Side-chain replacements in an antibody against a Xanthomonas XVIPCD protein

The starting design was an antibody Fv that sat against its target, an X-Tfes XVIPCD domain-containing protein from Xanthomonas, through the heavy-chain loops CDR-H1 and CDR-H2. Residues are numbered sequentially along each chain, without an antibody numbering scheme.

Target: MQQHMLSEERHAPSLKDPTHPGYQLFAQAQGHVQALDREHGRQTDARSHNLASCLAVQSCKMGMKRIDEVCLSNDASRAFAVQNDSNSSGSHDQLRANVETVAALNTPLEQSSQAWTQAAAERRQAKQQRNLQQEQTQAPAARAMS

Starting design: VH: QVQLQESGPGLVKPSETLSLTCTVSGFSSNSYDWHWVRQAPGKGLEWLGVIHIYGILDYNTPFTSRLTISVDTSKNQFSLKLSSVTAADTAVYYCAREEDEPLDHWGQGTLVTVSS VL: EIVLTQSPDFQSVTPKEKVTITCRASQSVSKLLHWYQQKPDQSPKLLIKHASKLESGIPSRFSGSGSGTDFTLTINSLEAEDAATYYCQQGYESPYTFGQGTKLEIK

The predicted pose of the binder on its target:
Amino acid sequence: MQQHMLSEERHAPSLKDPTHPGYQLFAQAQGHVQALDREHGRQTDARSHNLASCLAVQSCKMGMKRIDEVCLSNDASRAFAVQNDSNSSGSHDQLRANVETVAALNTPLEQSSQAWTQAAAERRQAKQQRNLQQEQTQAPAARAMS
Amino acid sequence: QVQLQESGPGLVKPSETLSLTCTVSGFSSNSYDWHWVRQAPGKGLEWLGVIHIYGILDYNTPFTSRLTISVDTSKNQFSLKLSSVTAADTAVYYCAREEDEPLDHWGQGTLVTVSS
Amino acid sequence: EIVLTQSPDFQSVTPKEKVTITCRASQSVSKLLHWYQQKPDQSPKLLIKHASKLESGIPSRFSGSGSGTDFTLTINSLEAEDAATYYCQQGYESPYTFGQGTKLEIK
């Protein structure tokens, strides 16, 4: 019993593993967090990875497919991941994700790796809701117009 | 080995600002969180606040309007300022390091007396 | 804020006896509860971290246990040098409060 349970727990990949579905967002977040560490005169460590993994999970929830920037609020109490819309000229809906910085620093990467599945489900539900609303607003009002 | 040393005036007048500096020696980085804790004579320990990495500040509620914690990384120092002091602020003040949750290194403490 | 209540406030003890000090939190702090020893005119010193992990250099007669709201520091076979005030502290959420302290004296 105990060996079987341990074996099942060990097959789940971490966000650091390239086979994890969140790896690309994690790797992008980690690169930006490393730059943040350099700006603050510190070496990247496990707390940096914790922050990057929380940003990756929250970015997934917000429907982001890449992370172009990471920055802190003025008092550093929140950290932000940003996806810029480079395909829209003059009219943009940036996607943003944010986390409470201290909480993210203290959330182990392994916990965030396991949380990814729920974040992906929430992203899928949000996309479905927007598609249904879009279909409702395109209802045959044109047929009733005259 | 990491060592912490508090410094500052031992006597402060009421209504003025108490100002202390903690000097970190034994080579340290900006990877740690730095706390201030005080102890009134004959009393228990009272947590004042912390400066986290990236400069994130958190103050104990009664002190939010009076307390400022800052860091000077070029000097391996962090500082405490407590404004508008009264006799109730007379205490031994400690700086302390947090590496993995607990306060694993403490300074020796410095007594600050608030008296006219 | 999370209040930590220690018991007893004071205890006069005989050398070689077992001493138990408790710390109760007003809400769960998981295992993020730490114990410090403060001898007269000295700085606090970390004894036990995360409820039960003995800090390096601390004698094995000290041990900690508990999780959630109820925590215990035990000294198995008290020595004269253990006369001190003992504090618990929670690291779960700000403000990171201390208990009121337990003073141990040697009979």

In CDR-H1, heavy N30 hydrogen-bonded to the backbone of target H40, and heavy D33 formed a salt bridge with target R47. In CDR-H2, heavy Y54 lay among target L36, H40, R42, L72 and L105 and hydrogen-bonded to D37, with heavy H52, I53 and I56 packed nearby. All structures and outcomes here were computed, with a prediction rather than an experiment deciding each comparison.

The first design replaced I with V at heavy positions 53 and 56, and E with Q at heavy 101. Heavy I53 had touched target R42, R47 and L105, heavy I56 had touched target A76, T101 and V102, and the glutamate had no steady partner. The design ranked higher and became the best so far, carrying all three replacements forward. Both valines kept the old contacts, while the glutamine grazed target N106. Smaller branched side chains may have fitted more comfortably, though no replacement was tested alone.

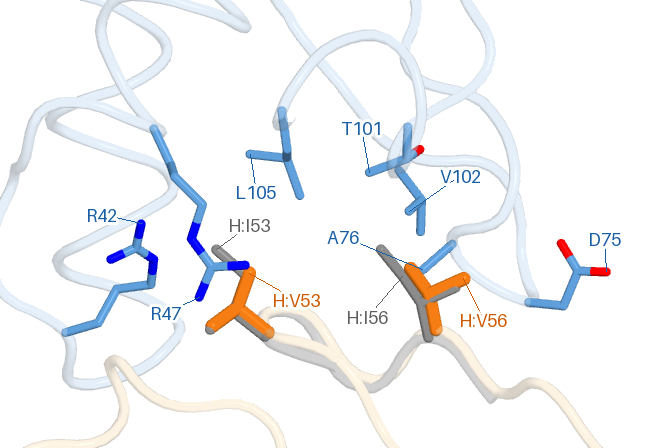
Heavy I to V at 53 and 56 near target R42, R47 and V102, with old side chains gray, new ones orange and target residues blue. Here and below, any dashes link polar atoms that lie close in one sampled model; the discussion ignores those that don't recur across predictions.

Next came N to S at heavy position 30, Y to F at 32 and D to Y at 33. The asparagine had contacted target H40 and G41, while the tyrosine brushed target R47 and the aspartate paired with it. This design ranked far lower. It could not be placed reliably on the target, plausibly in part because R47 lost its countercharge.

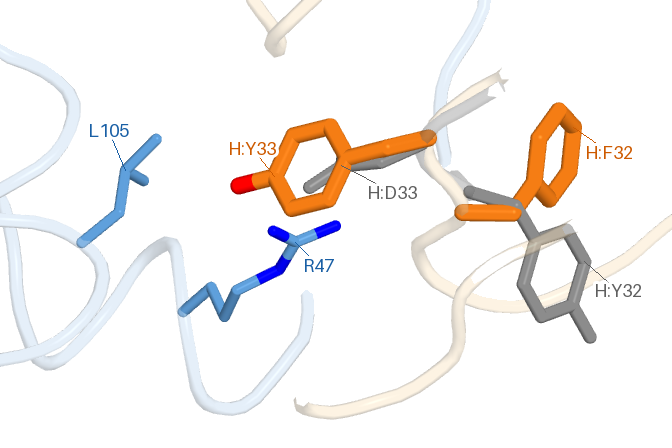
Heavy D to Y at 33 and Y to F at 32, overlaid on the earlier pose near target R47 and L105.

The third design changed S to F at heavy position 31, G to P at 55 and V to I at 56. The serine's backbone had bonded to target R47, the glycine had skimmed target D75, and the valine had rested on the target's A76 patch. Together these were expected to reduce affinity greatly, and no dependable complex emerged. Phenylalanine may have crowded the interface, or proline may have distorted CDR-H2.

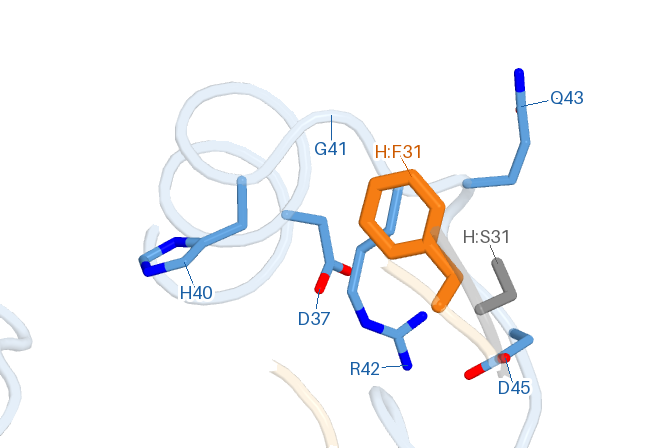
Heavy S to F at 31, overlaid on the earlier pose near target R42, Q43 and D45.

Another design combined S to D at heavy position 31, V to A at 53 and Y to H at 54. The serine and valine had both met target R47, and the tyrosine had filled the leucine-rich pocket, now including target L51. It ranked far lower, with its placement uncertain. The smaller side chains probably gave up nonpolar packing, and target D45 may have repelled the aspartate.

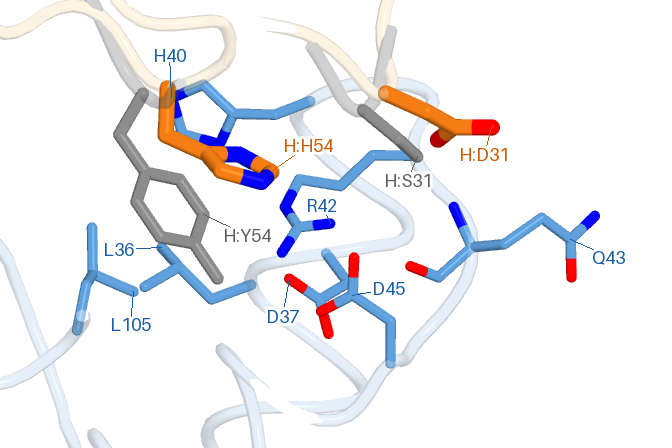
Heavy Y to H at 54 and S to D at 31, overlaid on the earlier pose near target D37 and D45.

The fifth design took N to I at heavy position 30, Y to R at 32 and G to S at 55. The asparagine had bonded to target H40, while the others lightly touched target R47 and D75, respectively. It ranked lower. Neither isoleucine nor arginine found a steady partner, although the new serine grazed target D75 and A76 and heavy S31 gained packing against target R42. Isoleucine's side chain cannot hydrogen-bond, which likely contributed.

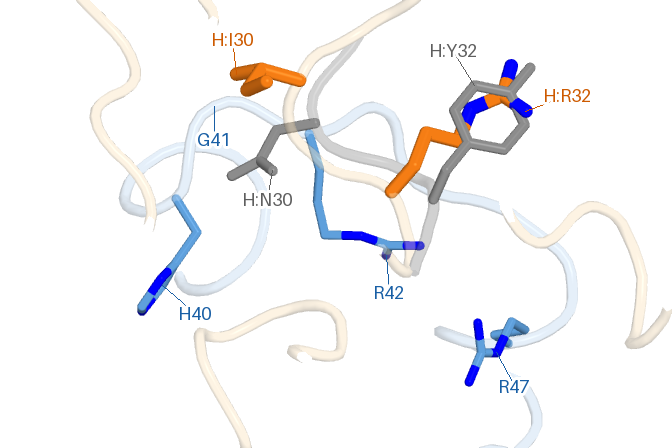
Heavy N to I at 30 and Y to R at 32 near target H40, G41 and R47.

Then came V to W at heavy position 53, Y to Q at 54 and G to Y at 55, a stretch that had covered target R42 and L105 and just reached D75. A large reduction in affinity was expected, and the model found no convincing arrangement. Removing the pocket's ring while adding bulk on either side probably spoiled the fit.

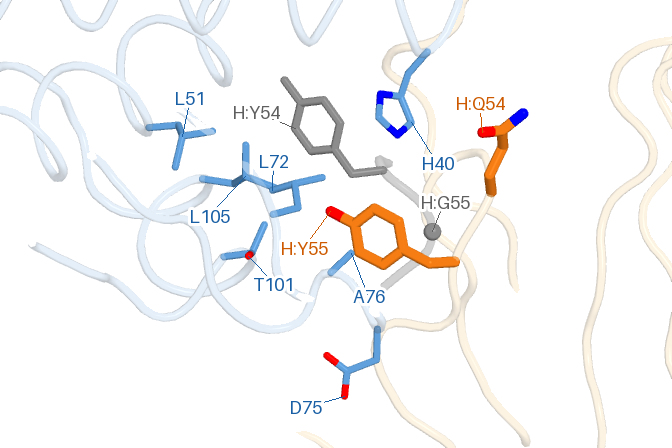
Heavy Y to Q at 54 and G to Y at 55, overlaid on the earlier pose near target L72, D75 and L105.

The seventh design changed S to N at heavy position 31, D to K at heavy 100 and S to E at light 30. Only heavy S31 had held a steady contact, through its backbone to target R47. The design was expected to enhance affinity, and all three replacements passed into the new best design so far. Heavy N31 kept that bond, packed against target R42, and hydrogen-bonded to target D45 and the Q43 backbone. Its longer side chain, with an amide that both donates and accepts hydrogen bonds, seemed the likeliest cause, since the other new residues made no steady contact.

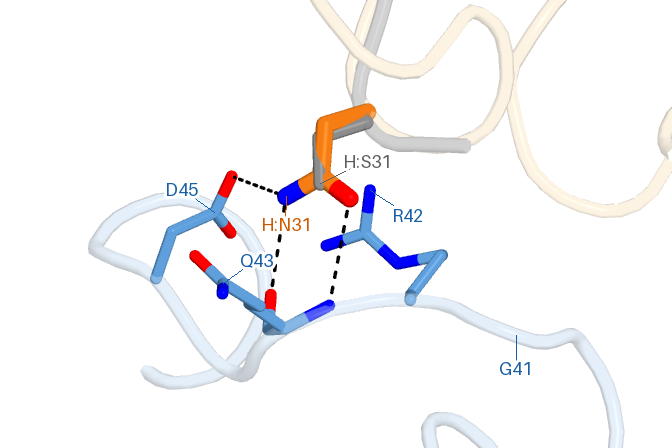
Heavy S to N at 31 near target R42, Q43 and D45.

On that background came H to I at heavy position 52, Y to T at 54 and V to L at 56. The histidine and valine had leaned on target V102, beside the tyrosine's pocket. The design ranked far lower and lacked a trustworthy pose. Threonine was probably too short to fill the pocket and reach target D37.

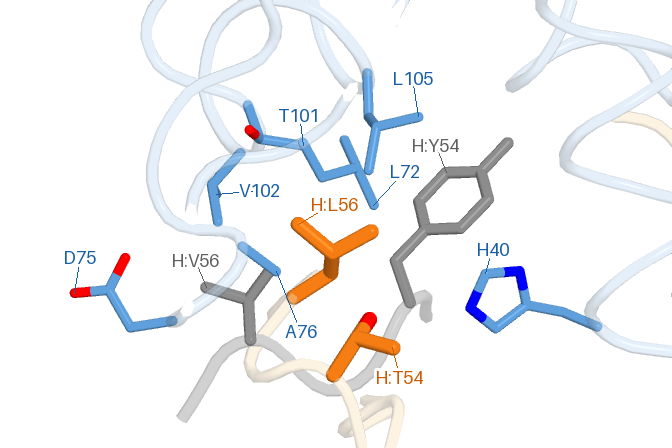
Heavy Y to T at 54 and V to L at 56 near target L72, V102 and L105.

The ninth design made V to I replacements at heavy positions 53 and 56, plus L to I at 57. The valines had packed around target L105 and V102, respectively, while the leucine had no lasting contact. It ranked lower. The isoleucines at 53 and 56 kept the same partners, but heavy Y54 lost target L51, suggesting that extra bulk shifted the loop.

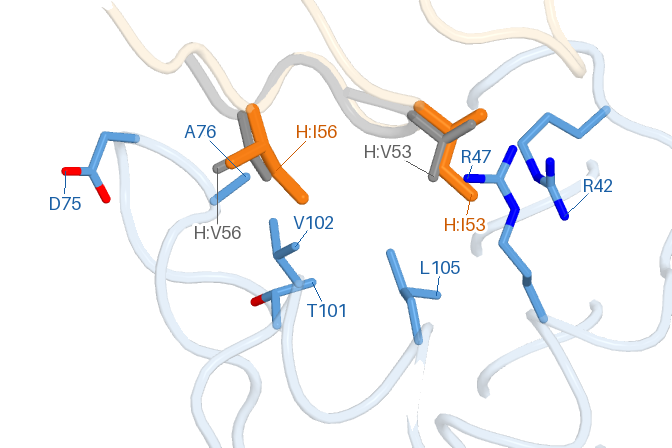
Heavy V to I at 53 and 56 near target R42, A76 and L105.

In CDR-H1, the next design changed S to Y at heavy position 28, N to I at 30 and Y to E at 32. The serine had grazed target G41 and the tyrosine target R47, while the asparagine now bonded to the target backbone at H40 and G41. It ranked far lower. No reliable structure resulted, but losing those backbone bonds was a plausible cost.

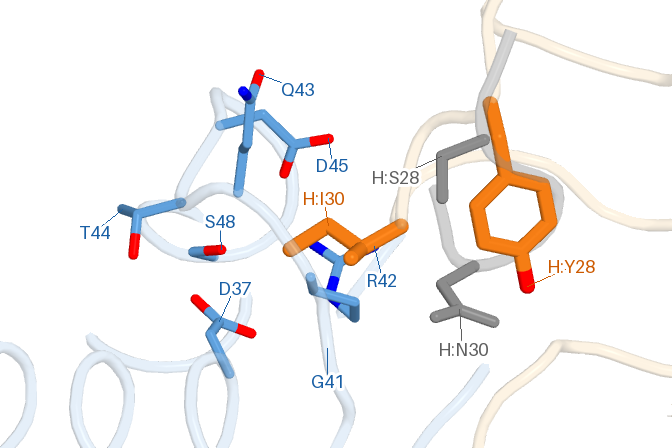
Heavy N to I at 30 and S to Y at 28, overlaid on the earlier pose near target G41 and R42.

The eleventh design changed N to S at heavy position 31, V to I at heavy 56 and E to S at light 30. The asparagine had bonded to target Q43, D45 and R47, the valine had covered the target's A76 patch, and the glutamate had no steady partner. Affinity was expected to fall sharply. Heavy S31 only brushed target R42 and R47, heavy I56 kept its patch, and heavy Y54 lost target L51. Heavy K100 remained, so the result supported a role for heavy N31 without isolating it.

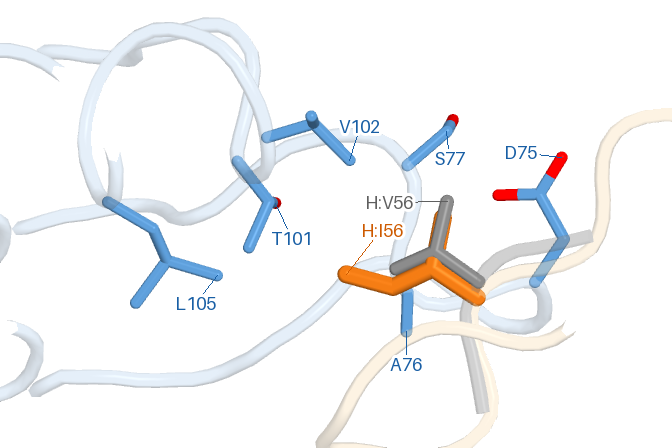
Heavy V to I at 56 near target A76, T101 and V102.

Next were N to W at heavy position 31, Y to T at 54 and Q to Y at 101. These residues had respectively engaged the target loop around Q43, filled the pocket and skimmed target N106. The design ranked far lower, and its docking was uncertain. It probably sacrificed both polar bonds and pocket packing.

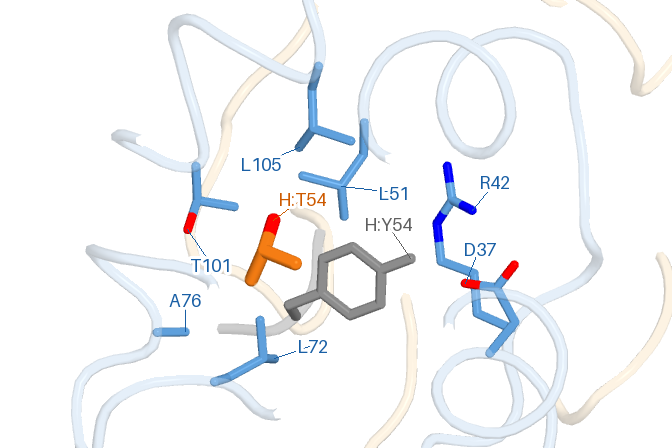
Heavy Y to T at 54 near target D37, L51 and L72.

The thirteenth design joined N to S at heavy position 30 with V to I at 53 and 56. The asparagine had held target H40 through R42, and the valines their usual patches. It ranked far below the best design so far. The serine made only glancing contact, the isoleucines kept their partners, and heavy Y54 lost target L51. The same isoleucines had accompanied a smaller drop in the ninth design, so the missing backbone bonds may have compounded crowding.

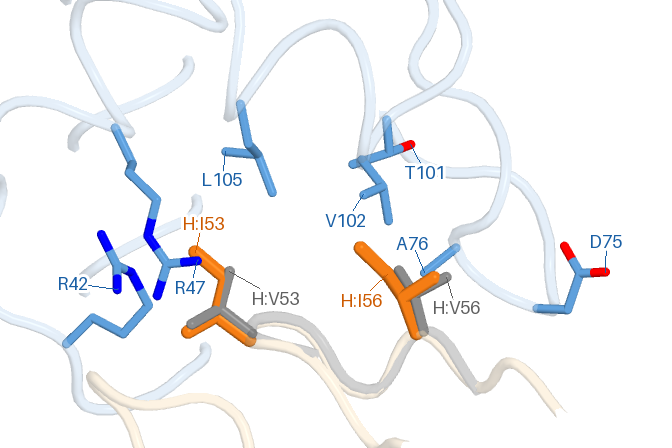
Heavy V to I at 53 and 56 near target R47, T101 and L105.

A related design carried N to S at heavy position 30, V to I at 56 and E to L at 99. The asparagine had bonded to target H40 and G41, the valine had met the target's A76 patch, and the glutamate had no regular contact. It was expected to reduce affinity. Serine kept the H40 bond and R42 packing but lost G41, perhaps through shorter reach. Isoleucine kept its patch, and leucine found no partner.

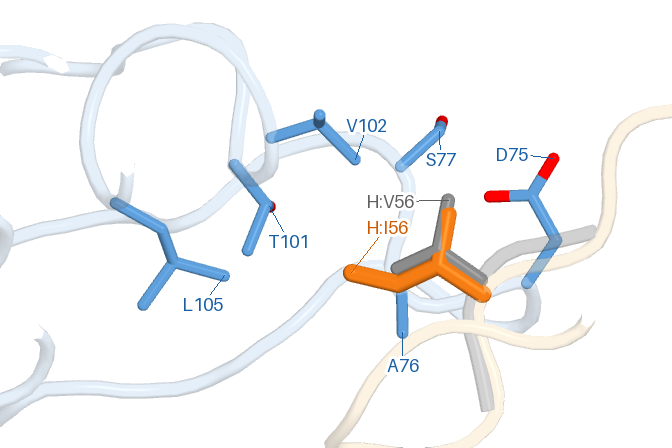
Heavy V to I at 56 beside target A76, S77 and V102.

The fifteenth design repeated N to S at heavy position 30 and V to I at 56, at those same contacts, with E to P at the unengaged heavy 99. It also ranked lower. Serine retained only the target H40 bond, isoleucine kept its patch, proline grazed target R47, and heavy Y54 lost target L51. The shared replacements likely mattered more than the choice at 99.

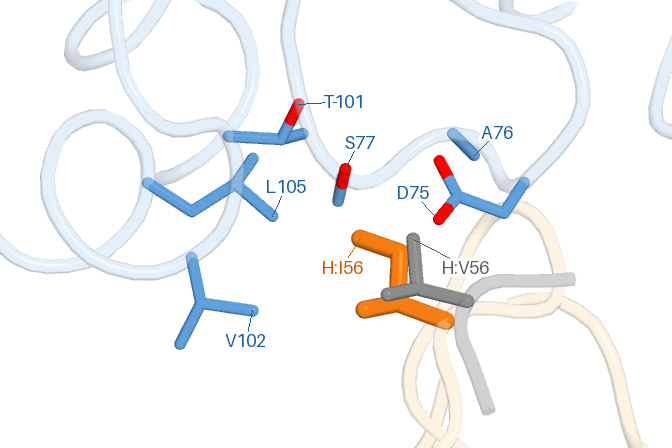
Heavy V to I at 56 beside target D75, A76 and T101.

Another design changed N to E at heavy position 31, Y to W at 54 and G to K at 55. The asparagine had bonded to target D45, the tyrosine to target D37, and the glycine had brushed target D75. It ranked far lower, without a credible pose. Glutamate may have been repelled by D45, and tryptophan, although aromatic, is larger than tyrosine and lacks its hydroxyl.

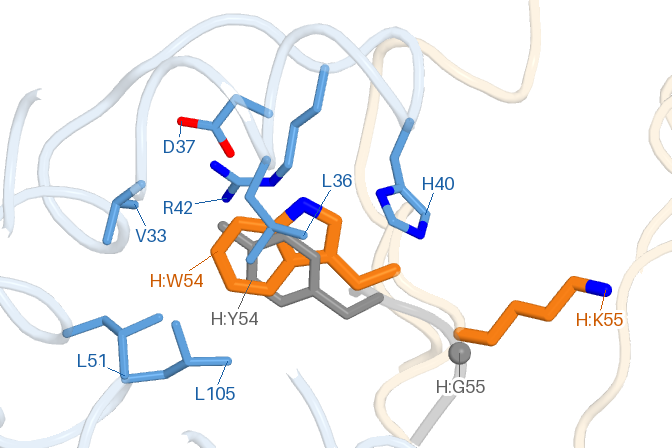
Heavy Y to W at 54 and G to K at 55 near target L36, D37 and L51.

The seventeenth design took Y to F at heavy position 32, H to Y at 52 and V to E at 53. The tyrosine had grazed target R47, the histidine had met target V102, and the valine had lain against target R42, R47 and L105. It was expected to reduce affinity greatly, and its position stayed unresolved. Despite the nearby arginines, glutamate may have suited this packing site poorly, though no contacts were available to confirm that.

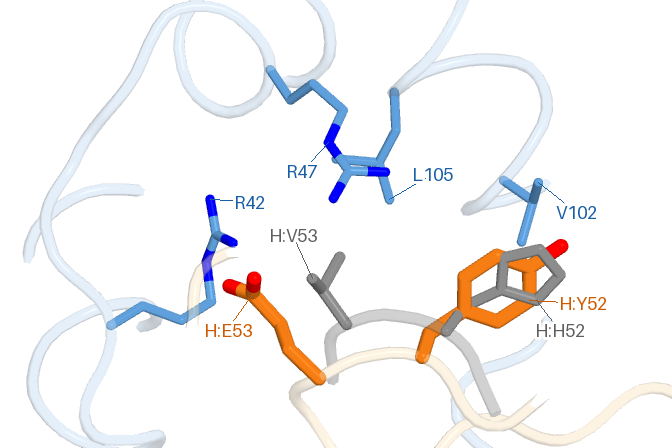
Heavy V to E at 53 and H to Y at 52, overlaid on the earlier pose near target R42, R47 and V102.

The seventh design was the best overall and ranked far higher than the start, with a confidently predicted interface. It carried heavy N31, V53, V56, K100 and Q101, and light E30.

Final design: VH: QVQLQESGPGLVKPSETLSLTCTVSGFSSNNYDWHWVRQAPGKGLEWLGVIHVYGVLDYNTPFTSRLTISVDTSKNQFSLKLSSVTAADTAVYYCAREEKQPLDHWGQGTLVTVSS VL: EIVLTQSPDFQSVTPKEKVTITCRASQSVEKLLHWYQQKPDQSPKLLIKHASKLESGIPSRFSGSGSGTDFTLTINSLEAEDAATYYCQQGYESPYTFGQGTKLEIK

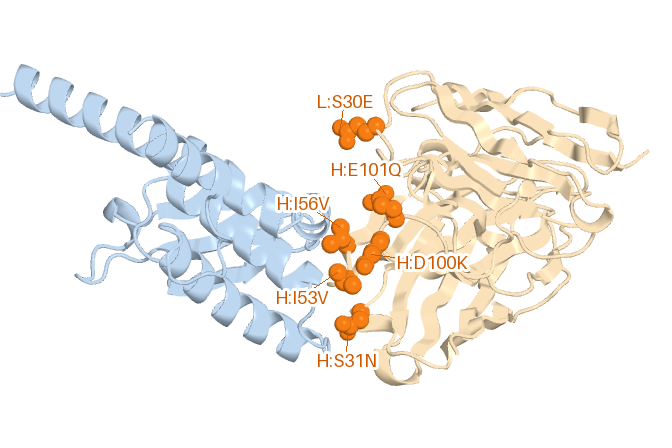
The final complex, with the target pale blue, the binder pale orange and side chains that differ from the start as orange spheres.

The predictions favored a polar CDR-H1 beside a compact CDR-H2. That meant asparagines at heavy 30 and 31 to hydrogen-bond along target H40 to D45, and aspartate at heavy 33 opposite target R47. It also meant tyrosine at heavy 54 to fill the leucine-rich pocket and reach target D37, histidine at heavy 52 against target V102, and valines at heavy 53 and 56. CDR-H3 and the light chain made little direct contact. Because replacements always came in groups, these individual preferences remained inferences. The predictions disfavored designs that replaced heavy Y54, removed the amides or the salt bridge, put acidic or bulky residues at heavy 31, or enlarged heavy 53, 55 or 56.